The starting design is a nanobody modelled against an HPr domain-containing protein from Alphaproteobacteria, lying across a largely helical face.

Target: MSDTQPTGSPNAQGADGPLTRELQIVNKKGLHARASAKFVQCVERFQSQVTVTRANETVGGTSIMGLMMLAAAPGTTITVVAKGKDAAQAMDAIAALVSGRFGEEE

Starting nanobody: QVQLVESGGGLAKPGGSLRLSCVATGTISSLNIMGWYRQAPGKDRELVAEIISGGITDYADSVKGRFTISRDDAKNAVYLQMSDLKSEDTAVYYCNILALLRGRRGRKLYDYWGQGTRVTVSS

Predicted complex (target, then binder):
Amino acid sequence: MSDTQPTGSPNAQGADGPLTRELQIVNKKGLHARASAKFVQCVERFQSQVTVTRANETVGGTSIMGLMMLAAAPGTTITVVAKGKDAAQAMDAIAALVSGRFGEEE
Amino acid sequence: QVQLVESGGGLAKPGGSLRLSCVATGTISSLNIMGWYRQAPGKDRELVAEIISGGITDYADSVKGRFTISRDDAKNAVYLQMSDLKSEDTAVYYCNILALLRGRRGRKLYDYWGQGTRVTVSS
């Protein structure tokens, strides 16, 4: 049994997390270099710690090379965990970036 | 202030080769993504190839096996070796550097583009 997130509950009294979401990759190139850089810029606007997991590999949300090495192709799902004072805002921004195709046309 | 100077474009025959070069002047961060994009008339700009500071590369499917991207960090330069050229490779090729620089709230992306160099492939 994992105890990393025993409750899984969002912030009952604040936005500190940890919050977990599964996000589907929808841009054609997936987590390629430009998309990974945009992910990092998004995460670094916040004070929360962010990790990203795919296929049992976990990387920091501020590591462009780590994100690229996850090899998240279109249609695959990444698991994002955010913890900190603004975890809810960070998660909302990350989800919007991913669902918006990292600002890519396709 | 960063400026990108492209060179190496021109006219080639099908099956021929060209080597594009792009040199950045000014200060860029040690962490950056260098790349080549191309735009044919009436079409959207598309990624051709990119290379991150750690040497990881990515290529458009249409150029895989024919084009090779490389970088020289000492010169802040990126190169595109184009081989087995085809008529559909005809386009203006743009050098791009996407740099992460420390800003007030974490790293910020700065997106630098060259003026473009024309590549024409025709018989």

Numbering is sequential along each chain, not by an antibody scheme. CDR1 and CDR2 cover the target's A33, I64, M65 and M68, while CDR3 reaches from its R34 to its E44. Every structure and outcome here is a computed prediction; none comes from an experiment. Edits always name binder residues, and each variant is compared with the baseline, the best design so far.

What happens with E50W in CDR2 and L98Y in CDR3?

Prediction: The variant binds far worse. In the baseline, E50 hydrogen-bonds to the backbone of target A33, and L98 rests against target R34. Two large rings may crowd this area, but the variant has no reliable placement, and neither edit can be singled out.

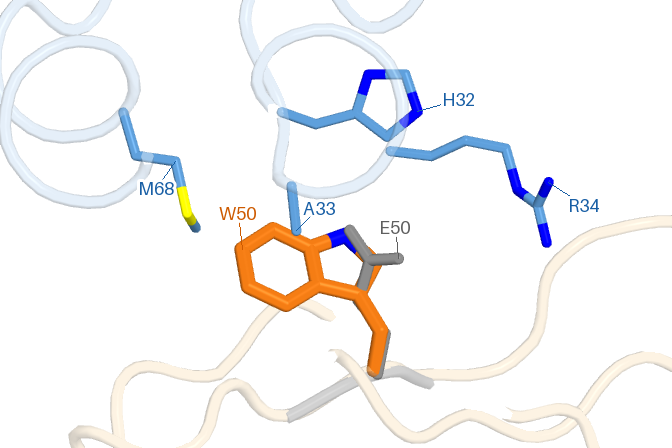
E50W overlaid on the earlier pose near target H32, A33, R34 and M68, with the old side chain gray, the new orange and the target blue. The close-ups each come from a single predicted structure, whose polar contacts are dashed; the discussion ignores those that don't recur across predictions.

How does I56L, in CDR2, fare?

Prediction: It is harmless, with no gain. Leucine keeps the contact with target M65 and adds M68, while binder D44 comes near the like-charged target E106. The methionines seem to accept either hydrophobic isomer. The baseline stays.

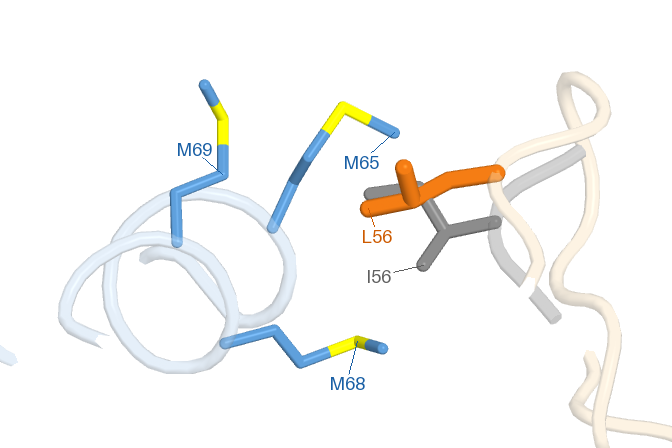
I56L beside target M65, M68 and M69.

What does D111E do in CDR3?

Prediction: Affinity increases. Both acids form a salt bridge with target R34, so the contacts alone do not explain the gain; glutamate's extra methylene may allow a more comfortable geometry. D111E joins the baseline.

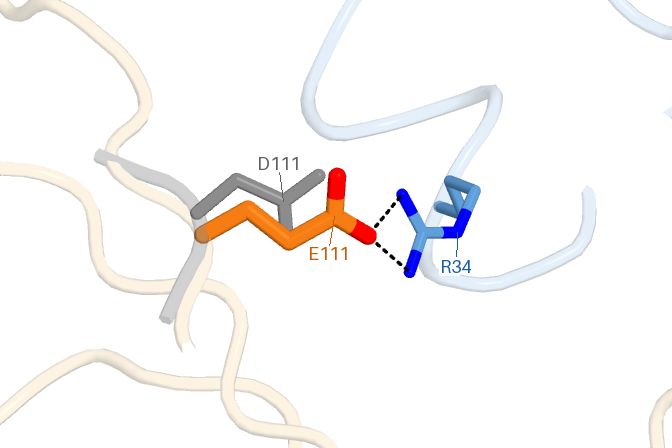
D111E beside target R34.

What about I56E in CDR2 with L109Y in CDR3?

Prediction: The pair is strongly disfavored by the calculation. I56 lay against target M65 and M68, and L109 against target A37, K38 and Q41. No dependable pose emerges. A charge among methionines or a bulky ring against the helix could be responsible.

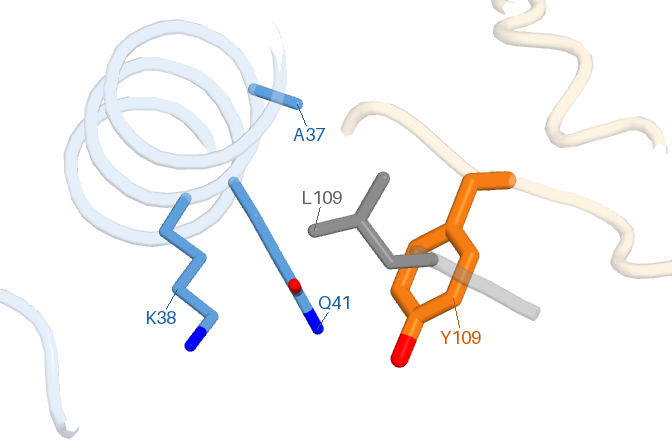
L109Y beside target A37, K38 and Q41.

How does L31Y play out in CDR1?

Prediction: Affinity is essentially unchanged. Tyrosine touches target I64 as leucine did, and binder I33 gains contact with target R34. There seems to be room for a ring but no reward for it, so L31 stays.

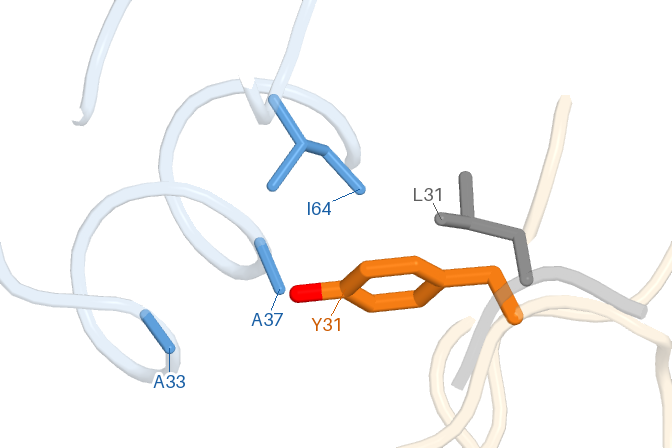
L31Y near target A33, A37 and I64.

What follows from R107P and L109Y, both in CDR3?

Prediction: Affinity decreases sharply, and the model cannot place the binder with confidence. R107 held target E44 by a salt bridge and a backbone hydrogen bond, and proline has neither the charge nor a backbone NH. Yet L109Y has now appeared in two poor pairs, so it is also suspect.

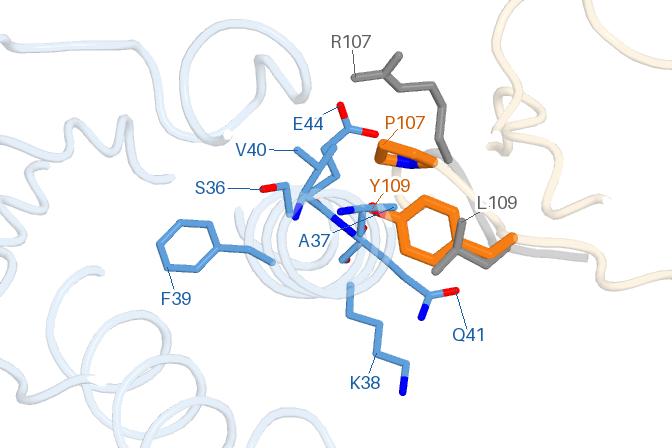
R107P and L109Y overlaid on the earlier pose, along target S36 to Q41 and E44.

What is the effect of D58L in CDR2?

Prediction: It is very harmful. D58 formed a salt bridge with target K29, and with leucine the placement becomes uncertain. This spot may prefer a polar side chain, though that does not show the bridge itself to be essential.

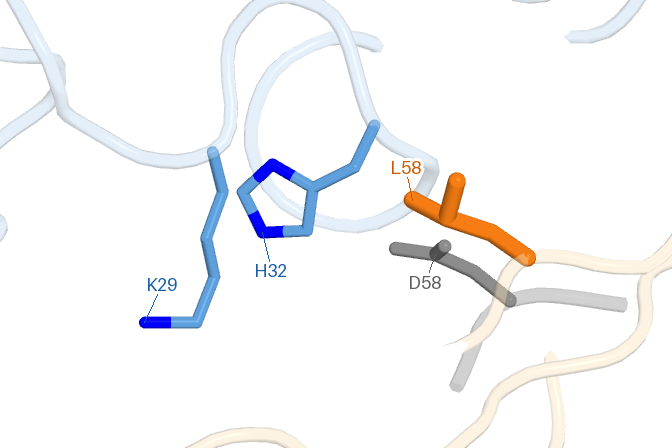
D58L near target K29 and H32.

And L31D, in CDR1?

Prediction: The variant binds far better and becomes the baseline. Where leucine leaned on target I64, aspartate only grazes T62 and I64. Binder L100 gains target V40, and binder D44 no longer sits near the like-charged target E105. A subtle reseating may help, but the contacts do not clearly account for so large a gain. The bridge from binder D58 to target K29 disappears, so it was evidently dispensable.

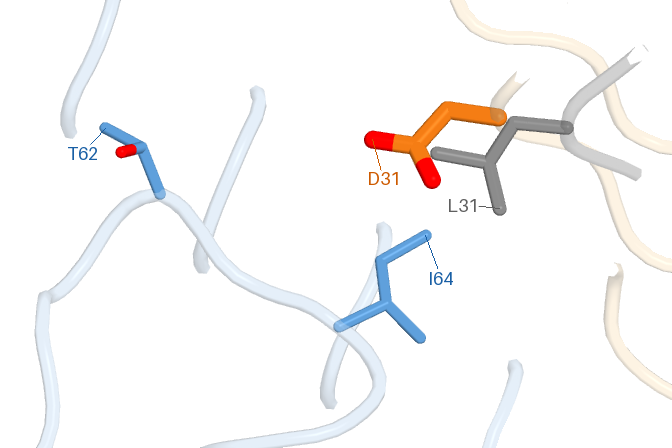
L31D near target T62 and I64.

Where does L100F, in CDR3, lead?

Prediction: It is inferior by the score. Phenylalanine keeps leucine's contacts with target V40 and I64 and adds A37 and Q41, while binder R105 meets target R45. More contact need not mean a better fit: the ring may be too bulky here. L100 stays.

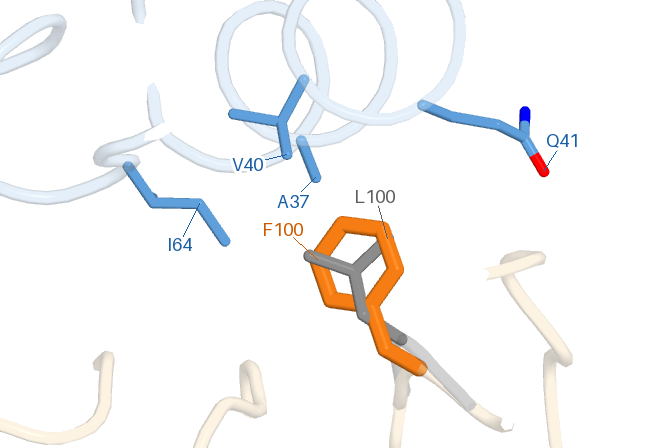
L100F among target A37, V40, Q41 and I64.

What do I56L and D58E do together in CDR2?

Prediction: They are helpful, and both are carried forward. L56 covers target M65 and M68, as I56 did. D58 had no lasting partner, whereas the longer E58 reaches target H32 and M68 and hydrogen-bonds to the backbone of A33. That, and the earlier neutrality of I56L, points toward D58E, although it is never tested alone.

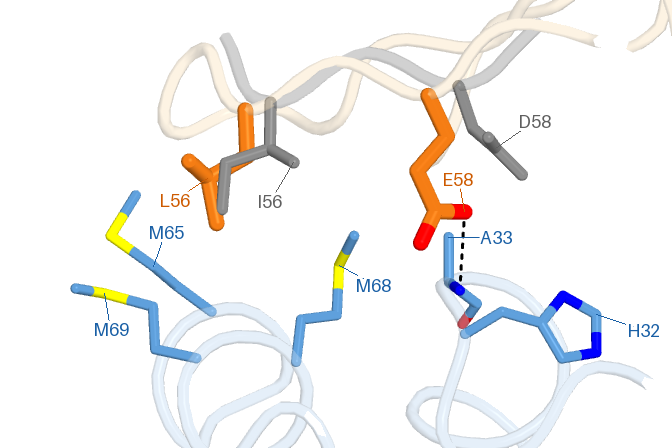
I56L and D58E beside target H32, A33, M65, M68 and M69.

How do I52V in CDR2 and R102P in CDR3 compare with this baseline?

Prediction: Binding is about the same. The shorter valine keeps target M68 but loses I64 and M65, while position 102 has no persistent contact either way. The lost packing may matter little, or proline may offset it. Neither edit is kept.

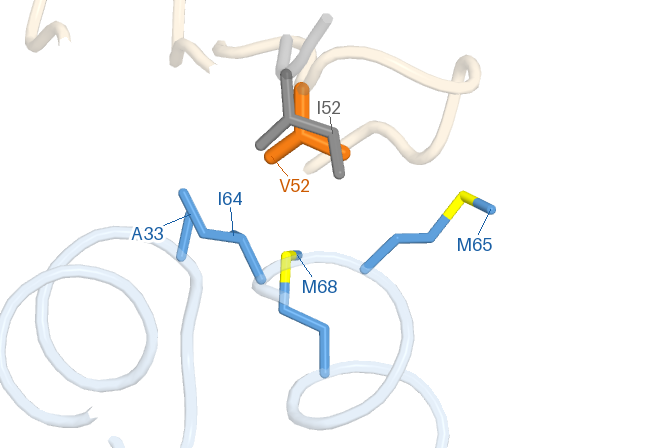
I52V near target A33, I64, M65 and M68.

What comes of S29P in CDR1?

Prediction: The variant binds worse. Neither serine nor proline stays in touch with the target, so contacts offer no explanation. Proline may restrict the loop to a less suitable shape.

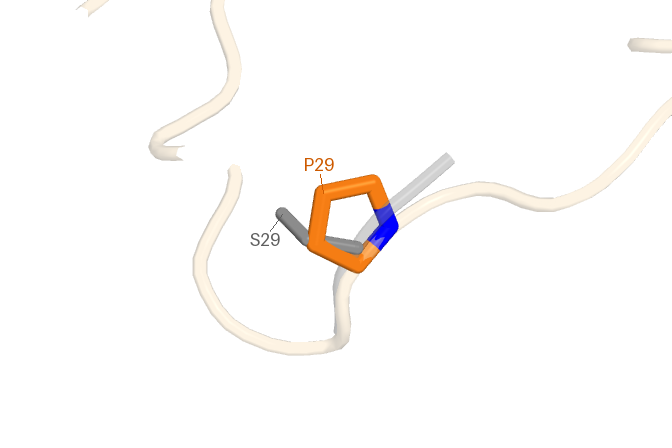
S29P, with no target residue close enough to draw.

And if S29P is combined with I52V?

Prediction: Affinity decreases. Position 29 remains away from the target, and V52 again gives up target I64 and M65. Since S29P is harmful alone, it could account for the decline without any contribution from valine.

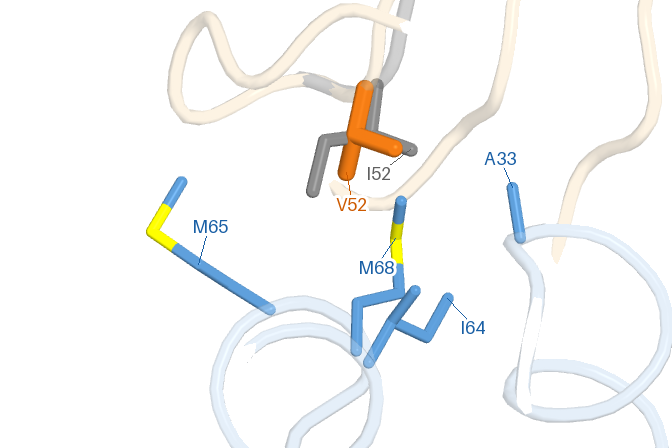
I52V beside target A33, I64, M65 and M68.

What happens with L100Y and G106V in CDR3?

Prediction: The pair is far inferior by the score, with no trustworthy pose. L100 sat against target V40 and I64, and G106 brushed target E44. Tyrosine may repeat the bulk problem suggested by phenylalanine, or valine may deny the loop a turn that glycine permits.

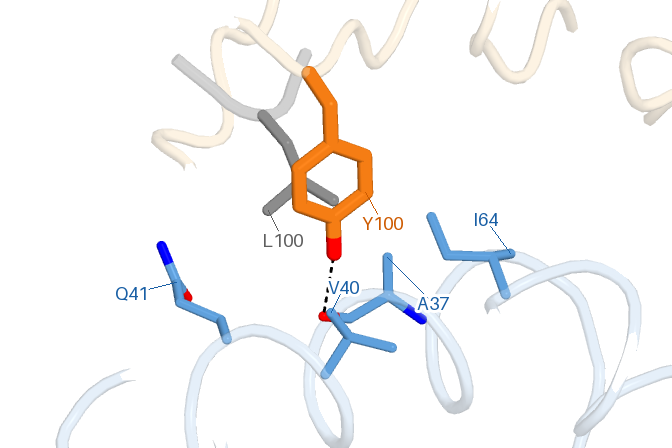
L100Y near target A37, V40, Q41 and I64.

What does S53T do in CDR2?

Prediction: It is neutral. Serine had no regular contact, and threonine, one methyl larger, just skims target M65, apparently too lightly to matter. S53 stays.

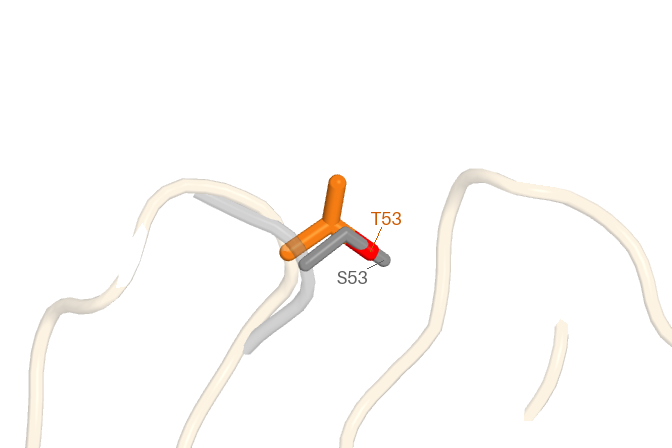
S53T, with no target residue near enough to show.

How do L100R and G106S fare in CDR3?

Prediction: The variant binds far worse. Arginine trades target V40 and I64 for a salt bridge with E44 and a hydrogen bond to the T62 backbone, while S106 loses glycine's light touch on target E44. The binder moves: its I52 leaves target I64, and its L56 and E58 leave target M68. The new polar bonds seem poor compensation, though the two edits cannot be separated.

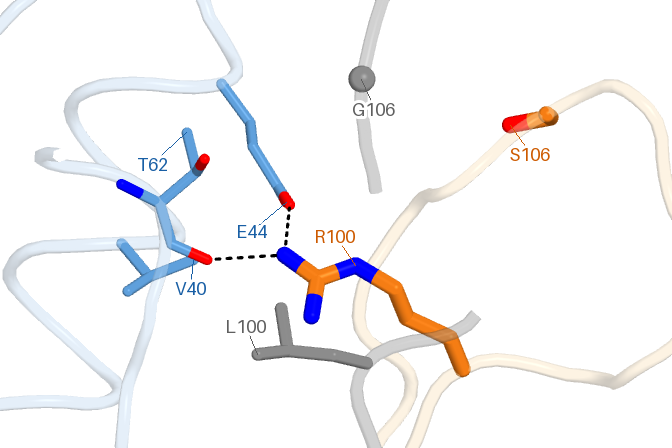
L100R and G106S near target V40, E44 and T62, with the old binder overlaid on the new pose.

What about L98F and L100Y, also in CDR3?

Prediction: The calculation strongly disfavors them. F98 leaves target R34 for A37 and Q41; Y100 keeps target V40 and I64 and hydrogen-bonds to the T62 backbone. The binder settles differently, with its I52 losing target I64, its E58 losing M68, and its R107 losing the backbone bond to E44. Together, the rings may displace it.

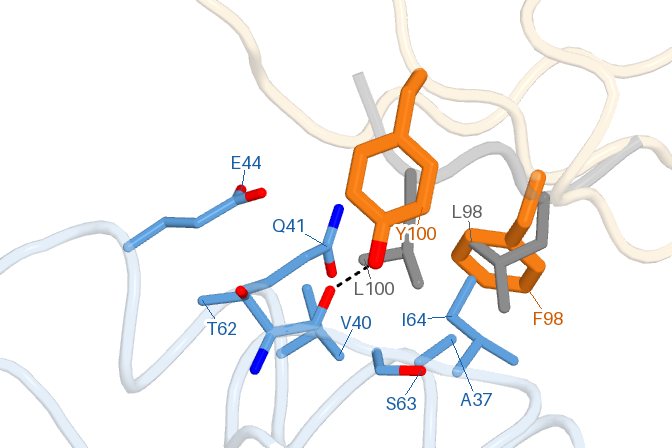
L98F and L100Y near target A37, V40, Q41, E44 and T62 to I64, with the old binder overlaid on the new pose.

The best design overall carries L31D, I56L, D58E and D111E. It is predicted to bind far better than the start, with a confidently modelled interface.

Final nanobody: QVQLVESGGGLAKPGGSLRLSCVATGTISSDNIMGWYRQAPGKDRELVAEIISGGLTEYADSVKGRFTISRDDAKNAVYLQMSDLKSEDTAVYYCNILALLRGRRGRKLYEYWGQGTRVTVSS

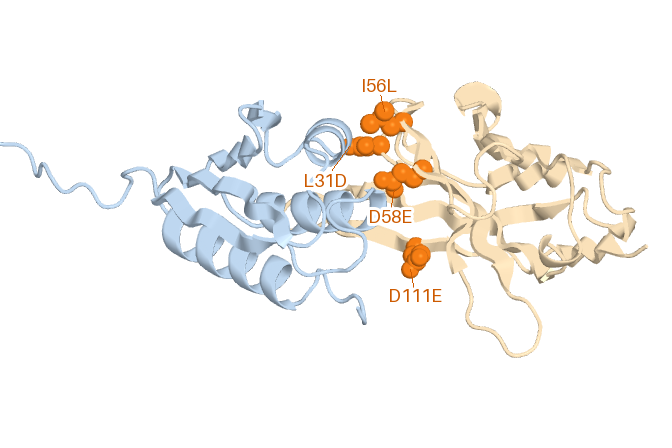
The final complex, with the target pale blue, the binder pale orange and the changed side chains as orange spheres.

What does this target want from a binder? The predictions favor medium-sized aliphatic side chains over its helices: binder I52 and L56 on the I64, M65 and M68 patch, L100 between V40 and I64, and L109 along A37, K38 and Q41. Target R34 is held by binder Y37, N96, L98 and an acid at 111, preferably glutamate, while target E44 pairs with binder R107. Binder I33 and E50 cover target A33, and glutamate at 58 reaches its backbone. At binder position 31, on the rim, aspartate is favored over leucine or tyrosine.

The predictions argue against phenylalanine at 100, leucine at 58 and proline at 29. Rings at 50, 98 and 109, tyrosine or arginine at 100, glutamate at 56, proline at 107 and replacements of G106 also warrant caution, though each fared badly only as part of a pair.